# Fitting a minibinder to a RelE family toxin

A helical surface that mixes greasy side chains with charged and polar ones poses a double problem: a binder must cover the former without leaving the latter short of partners. Such a site lies on this target, a type II toxin-antitoxin system RelE family toxin from the Bacillus cereus group. Every structure and outcome here was computed, and none was confirmed by experiment.

Target: MNYEQFLNQQLKPHNVKVKFGQNALRDLKDYDKRTREIIITLLLKRGQSGPLIKPEGIGEPLHGNLKGFTKIKYKNLNLRIVYRPLKDGMILMAVIAVGPRDREKVYNLAVKRLTGFQHEMQKQA

Starting minibinder: DDDDLAELAATLLKIFGDDGDGDKELFDELRKIAKKGSVEKIKKFLKDYGIDEDFIAIFISMIFFFASQQ

The binder met the toxin mainly through its first and fourth helices. Each step altered the parent sequence, the best design so far, which stayed unchanged unless noted. Substituted residues are always the binder's, and the residues they touch are the target's.

## Step 1: Ile58 to His, Ser61 to Gly

In the fourth helix, Ile58 grazed Gln10, Leu44 and Gln48, while Ser61 brushed Phe6 and Gln10. The variant was predicted to bind more weakly. His58 hydrogen-bonded to both glutamines, but helix-destabilizing glycine may have cancelled that gain.

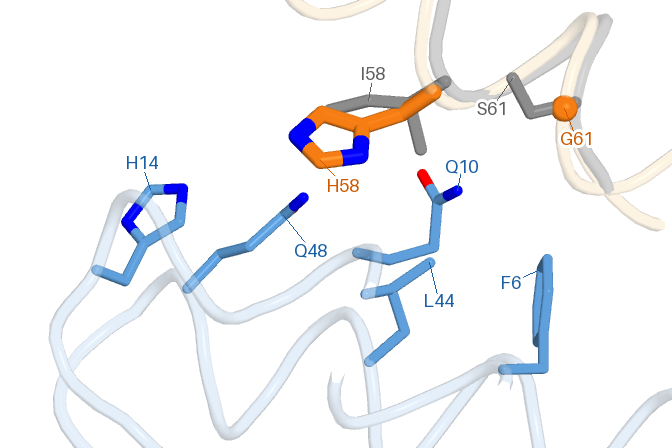
Ile58 to His and Ser61 to Gly near target Phe6, Gln10 and Gln48, with old side chains gray, new ones orange and target residues blue. Throughout, dashed lines are the polar contacts of just the one model drawn; the description keeps to bonds found in a majority of the models.

## Step 2: Leu8 to Gly, Phe65 to Arg

Leu8, in the first helix, rested on Glu37; Phe65, in the fourth, covered Met1, Asn2, Tyr3 and Phe6. The calculation strongly disfavored the pair and could not place the binder reliably. Both substitutions removed hydrophobic surface, so either could have been responsible.

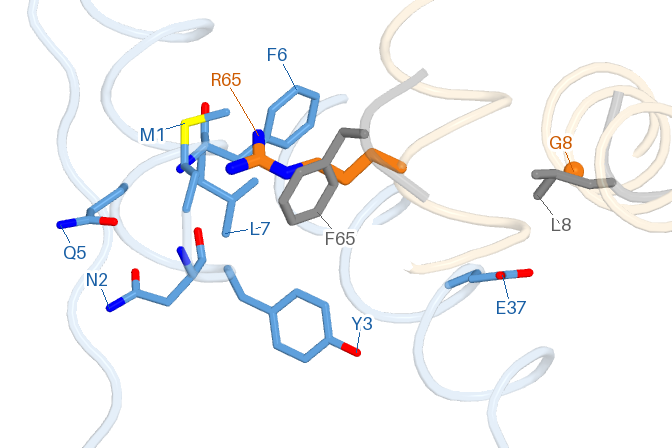
Leu8 to Gly and Phe65 to Arg, overlaid on the parent's pose near target Tyr3, Phe6 and Glu37.

## Step 3: Phe27 to Leu, Ile58 to His

Phe27, in the second helix, had no lasting target contact, and Ile58 only skimmed its neighbors. This variant was predicted to bind more tightly and became the parent sequence. His58 hydrogen-bonded to Gln10 and His14 while packing against Leu44. A polar ring plausibly suited this mixed patch, although Leu27 may have helped indirectly.

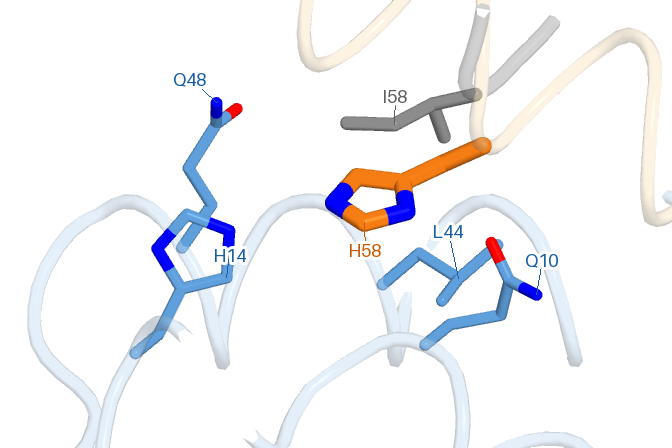
Ile58 to His beside target Gln10, His14 and Leu44.

## Step 4: Leu8 to Phe, Asp18 to Gly

Leu8 now lay against Arg34 and Glu37, and the loop residue Asp18 just reached Lys75. Predicted binding fell sharply. Phe8 kept only Glu37, and the binder's Glu7 lost its salt bridge to Arg34. The ring may have fitted poorly, or glycine may have loosened the loop.

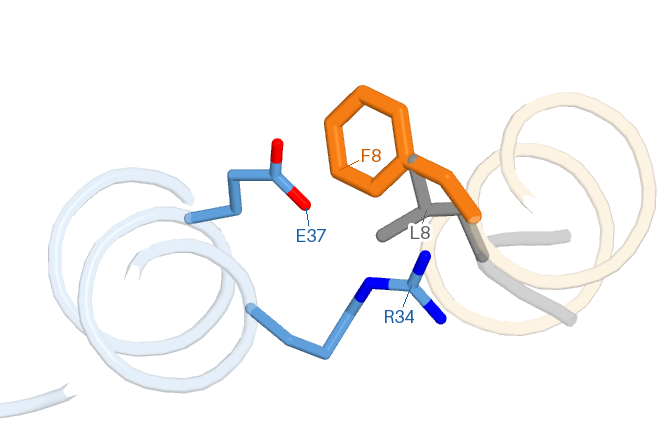
Leu8 to Phe beside target Arg34 and Glu37.

## Step 5: Leu12 to Ile, Met62 to Leu

Leu12 lightly touched Thr41; Met62 packed against Phe6, Glu37, Ile40 and Thr41. Predicted binding was essentially unchanged, and the parent sequence stayed. Ile12 settled onto Thr41 and Leu62 onto Phe6 and Leu44, apparently exchanging one adequate hydrophobic fit for another.

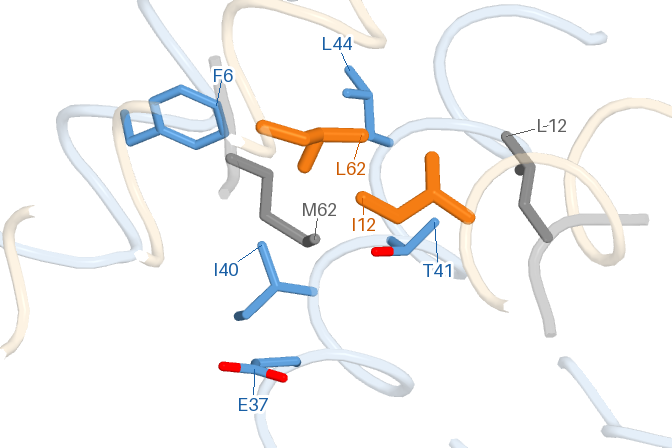
Leu12 to Ile and Met62 to Leu near target Phe6, Thr41 and Leu44.

## Step 6: Ala10 to His, Met62 to Leu

Ala10 made no consistent contact, whereas Met62 sat amid the patch around Phe6 and Thr41. The calculation disfavored this combination. Leu62 packed against Phe6, Thr41 and Leu44, and His10 found no partner. Step 5 cast suspicion on the histidine, but its contacts offered no explanation.

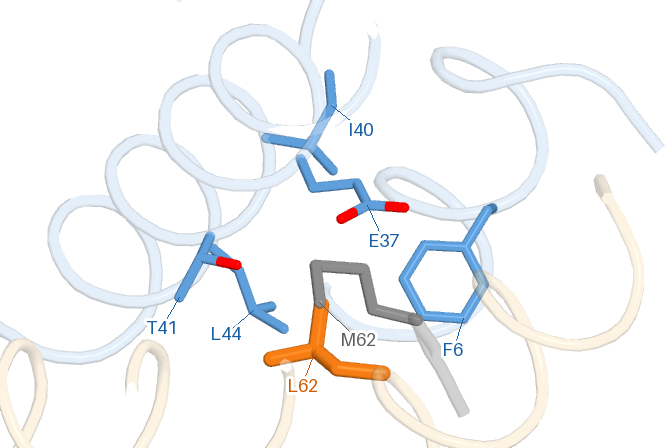
Met62 to Leu among target Phe6, Thr41 and Leu44.

## Step 7: Asp4 to Tyr, Phe66 to Leu

Asp4 formed a salt bridge with Arg34, and Phe66 spanned Tyr3, Lys33, Arg36, Glu37 and Ile40. The variant was predicted to bind much more weakly. Tyr4 hydrogen-bonded to Glu37 instead, while Leu66 reached only Glu37 and Ile40. Lost charge pairing and reduced coverage could both have mattered.

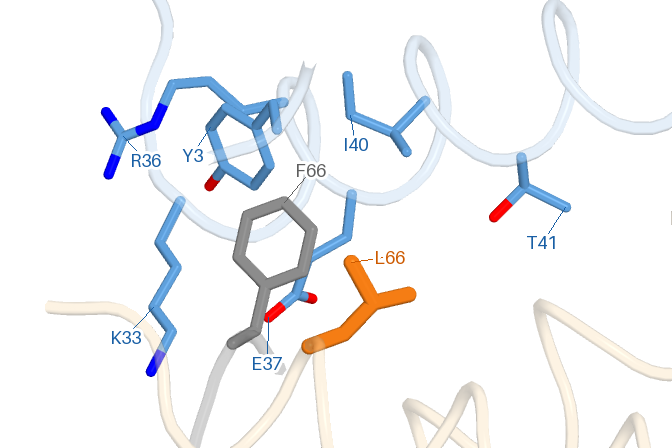
Phe66 to Leu near target Tyr3, Glu37 and Ile40.

## Step 8: Leu12 to Glu, Ile15 to Val

Leu12 brushed Thr41, while Ile15 nestled among Thr41, Leu42, Lys45 and Tyr74. Predicted binding weakened. Val15 retained similar neighbors and added Ile38, but Glu12 found no charged partner, possibly leaving its carboxylate in greasy surroundings.

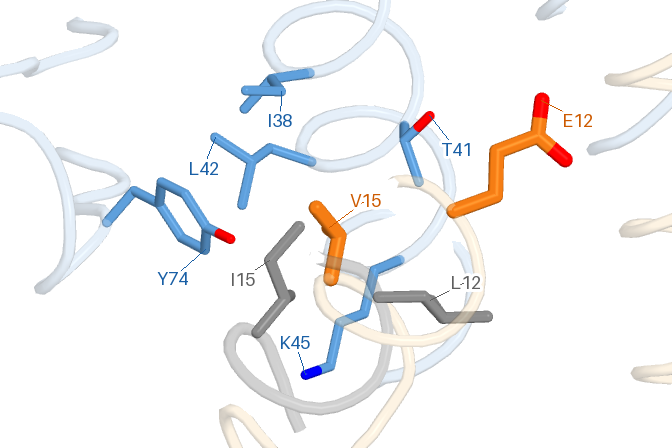
Leu12 to Glu and Ile15 to Val near target Thr41, Leu42 and Tyr74.

## Step 9: Asp54 to Asn, Phe66 to Leu

Asp54 grazed Gln48, and Phe66 stretched from Tyr3 to Ile40. The pair was heavily disfavored by the calculation. Asn54 made no stable contact, and Leu66 again lost Tyr3, Lys33 and Arg36. The repeated loss suggested that leucine was too small here.

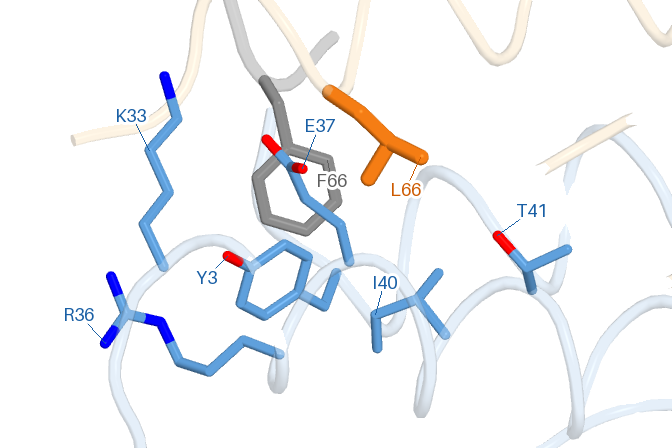
Phe66 to Leu beside target Lys33, Arg36 and Ile40.

## Step 10: Thr11 to Tyr, Phe16 to Tyr

In the first helix, Thr11 leaned on Ile38 and Phe16 on Lys45. Much weaker binding was predicted. Tyr11 added Arg34 and Tyr16 added Thr41, yet the binder's Asp4 and Glu7 lost their salt bridges to Arg34. The bulkier Tyr11 perhaps crowded that arginine.

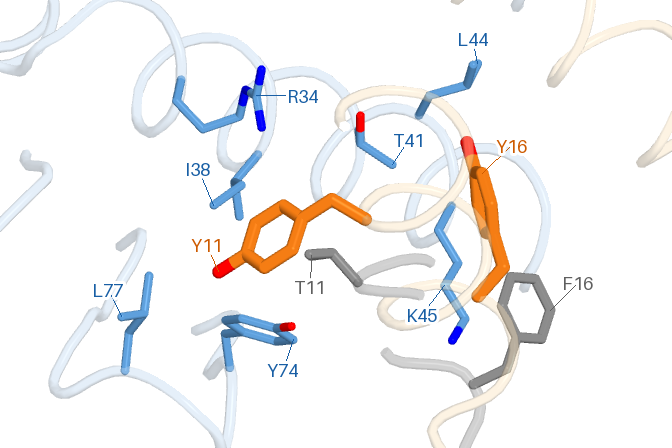
Thr11 to Tyr and Phe16 to Tyr near target Arg34, Ile38 and Lys45.

## Step 11: Asp52 to Asn, Phe66 to Tyr

The loop residue Asp52 hydrogen-bonded to Gln48, while Phe66 covered the patch around Ile40. The calculation disfavored the variant. Asn52 let go of Gln48; Tyr66 kept Tyr3, Glu37 and Ile40 and formed hydrogen bonds, including to Thr41. These may not have repaid the cost of burying a hydroxyl.

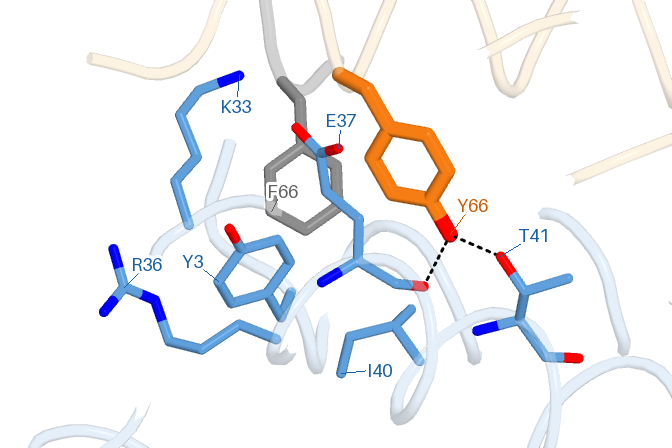
Phe66 to Tyr near target Glu37, Ile40 and Thr41.

## Step 12: Ile15 to Tyr, Phe55 to His

Ile15 sat among Thr41, Leu42, Lys45 and Tyr74; Phe55, in the fourth helix, covered Thr41, Leu44, Lys45 and Gln48. Predicted binding dropped steeply. Tyr15 lost Thr41 and Lys45, and His55 hardly reached Gln48. Tyrosine may have been too large for the hollow at position 15.

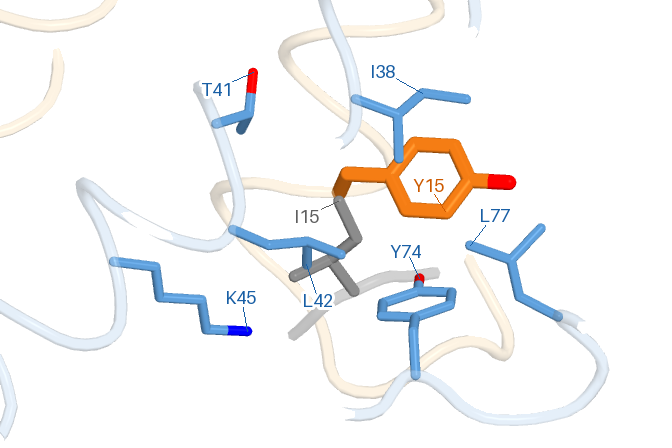
Ile15 to Tyr near target Ile38, Leu42 and Tyr74.

## Step 13: Phe55 to Ser, Ala57 to Gly

Phe55 lay across the target helix from Thr41 to Gln48, and Ala57 skimmed Gln10. The calculation favored this pair, which entered the parent sequence. Ser55 hydrogen-bonded to Gln48, Gly57 still only brushed Gln10, and the binder's Leu12 and Phe16 closed onto Thr41. Removing bulk may have let the helices settle differently.

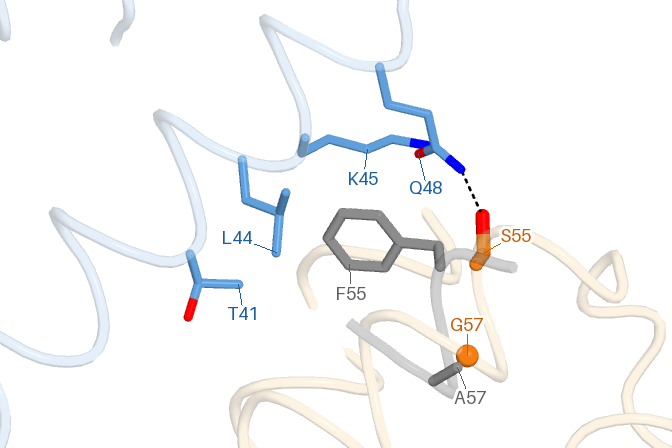
Phe55 to Ser and Ala57 to Gly, with target Thr41, Leu44, Lys45 and Gln48.

## Step 14: Leu8 to Tyr, Phe65 to Met

Leu8 touched Glu37, and Phe65 covered Met1, Tyr3 and Phe6. The variant was predicted to bind far more weakly. Although Tyr8 gained a hydrogen bond to Thr41, Met65 held only Phe6. As in steps 2 and 4, leucine at 8 had been replaced, but losing the broad ring at 65 probably hurt too.

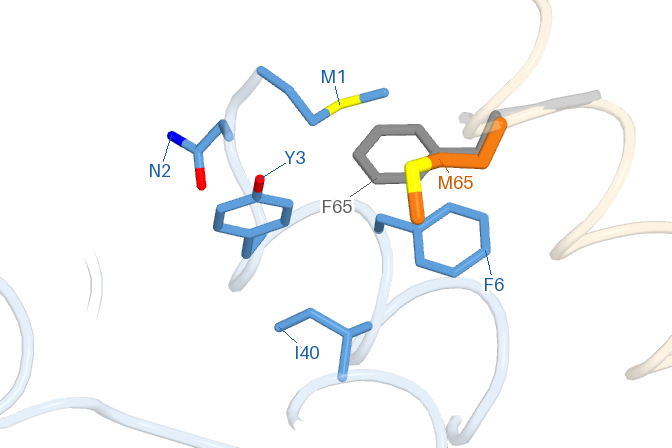
Phe65 to Met beside target Met1, Tyr3 and Phe6.

## Step 15: Gly20 to Asp, Met62 to Leu

The loop residue Gly20 just reached Lys75, and Met62 packed against Phe6, Ile40, Thr41 and Leu44. Tighter binding was predicted, and both substitutions were kept. Asp20 packed against Lys75 and hydrogen-bonded through its backbone to Asn76; Leu62 retained all but Ile40. Since Leu62 had accompanied no gain earlier, the loop contact was the likelier, though unproven, cause.

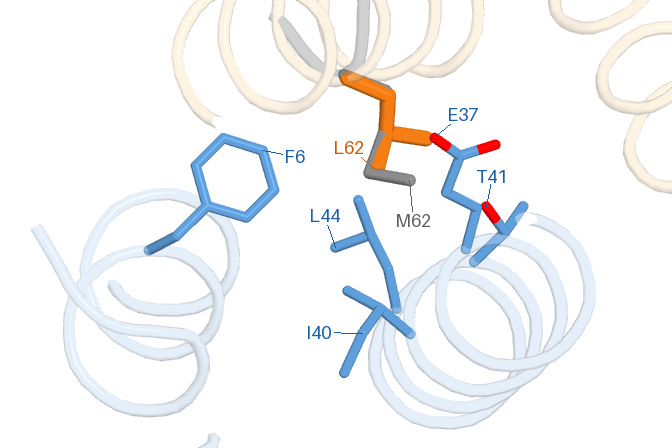
Met62 to Leu near target Phe6, Ile40 and Leu44.

## Step 16: Thr11 to Trp, Phe66 to Glu

Thr11 rested on Ile38, and Phe66 on Glu37 and Ile40. The calculation strongly disfavored the variant, yielding no dependable arrangement. Tryptophan may have crowded the interface, while Glu66 would have faced the like charge of target Glu37.

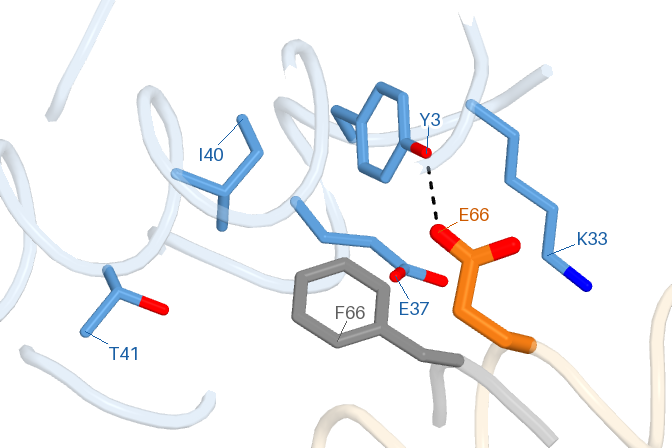
Phe66 to Glu beside target Glu37 and Ile40.

## Step 17: Ser61 to Trp, Phe66 to Arg

Ser61 now packed against Phe6 and hydrogen-bonded to Gln10, while Phe66 still covered Glu37 and Ile40. Predicted binding was far weaker, and the binder's placement became uncertain. Tryptophan probably lacked room, and arginine, despite complementing Glu37, would have brought charge against Ile40.

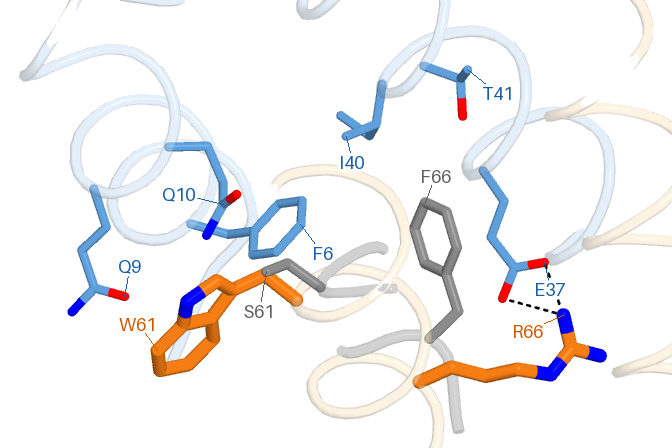
Ser61 to Trp and Phe66 to Arg near target Phe6, Gln10 and Ile40.

## Step 18: Gly37 to Asn, His58 to Lys

The binder's Gly37 lay in a loop without lasting contacts; His58 hydrogen-bonded to Gln10 and His14 and packed against Leu44 and Gln48. The pair was disfavored by the calculation. Lys58 lost Gln10, perhaps because lysine cannot match histidine's rigid, two-sided hydrogen bonding. Asn37 made no contact but could have strained its loop.

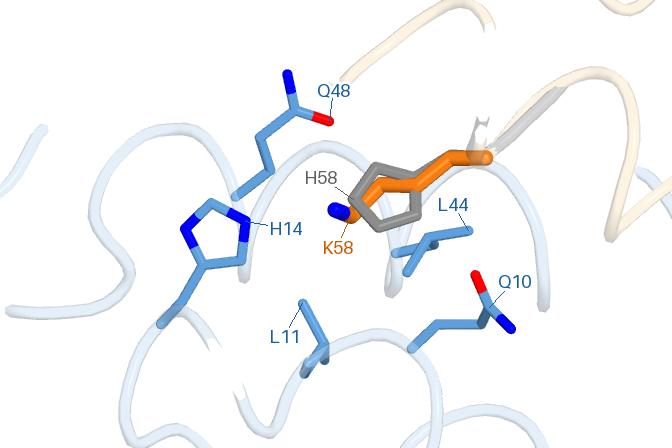
His58 to Lys near target Gln10, His14 and Gln48.

## What this target wants

The best design, from step 15, was predicted to bind far more tightly than the start, with a confidently modelled interface. It carried Gly20 to Asp, Phe27 to Leu, Phe55 to Ser, Ala57 to Gly, Ile58 to His and Met62 to Leu.

Final minibinder: DDDDLAELAATLLKIFGDDDDGDKELLDELRKIAKKGSVEKIKKFLKDYGIDEDSIGHFISLIFFFASQQ

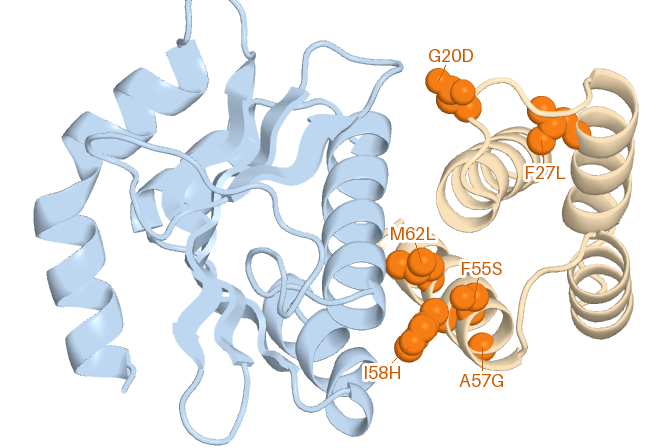
The final complex, with the target pale blue, the binder pale orange and side chains differing from the start as orange spheres.

Because substitutions came in pairs, individual preferences remain inferences. The predictions favor phenylalanine at binder positions 65 and 66, covering target Met1, Tyr3, Phe6 and Ile40, with leucine or methionine at 62. Along the first helix, they favor Leu8, compact Thr11 and aliphatic residues at 12 and 15, facing target Glu37 through Leu42.

Around this core, they favor polar partners: binder Asp4 for target Arg34, Asp20 for Lys75 and Asn76, Ser55 for Gln48, and His58 and Ser61 for Gln10. They argue against large rings at 8, 11, 15 and 61, charge at 12, 65 or 66, and trading aromatic coverage for smaller side chains at 65 or 66.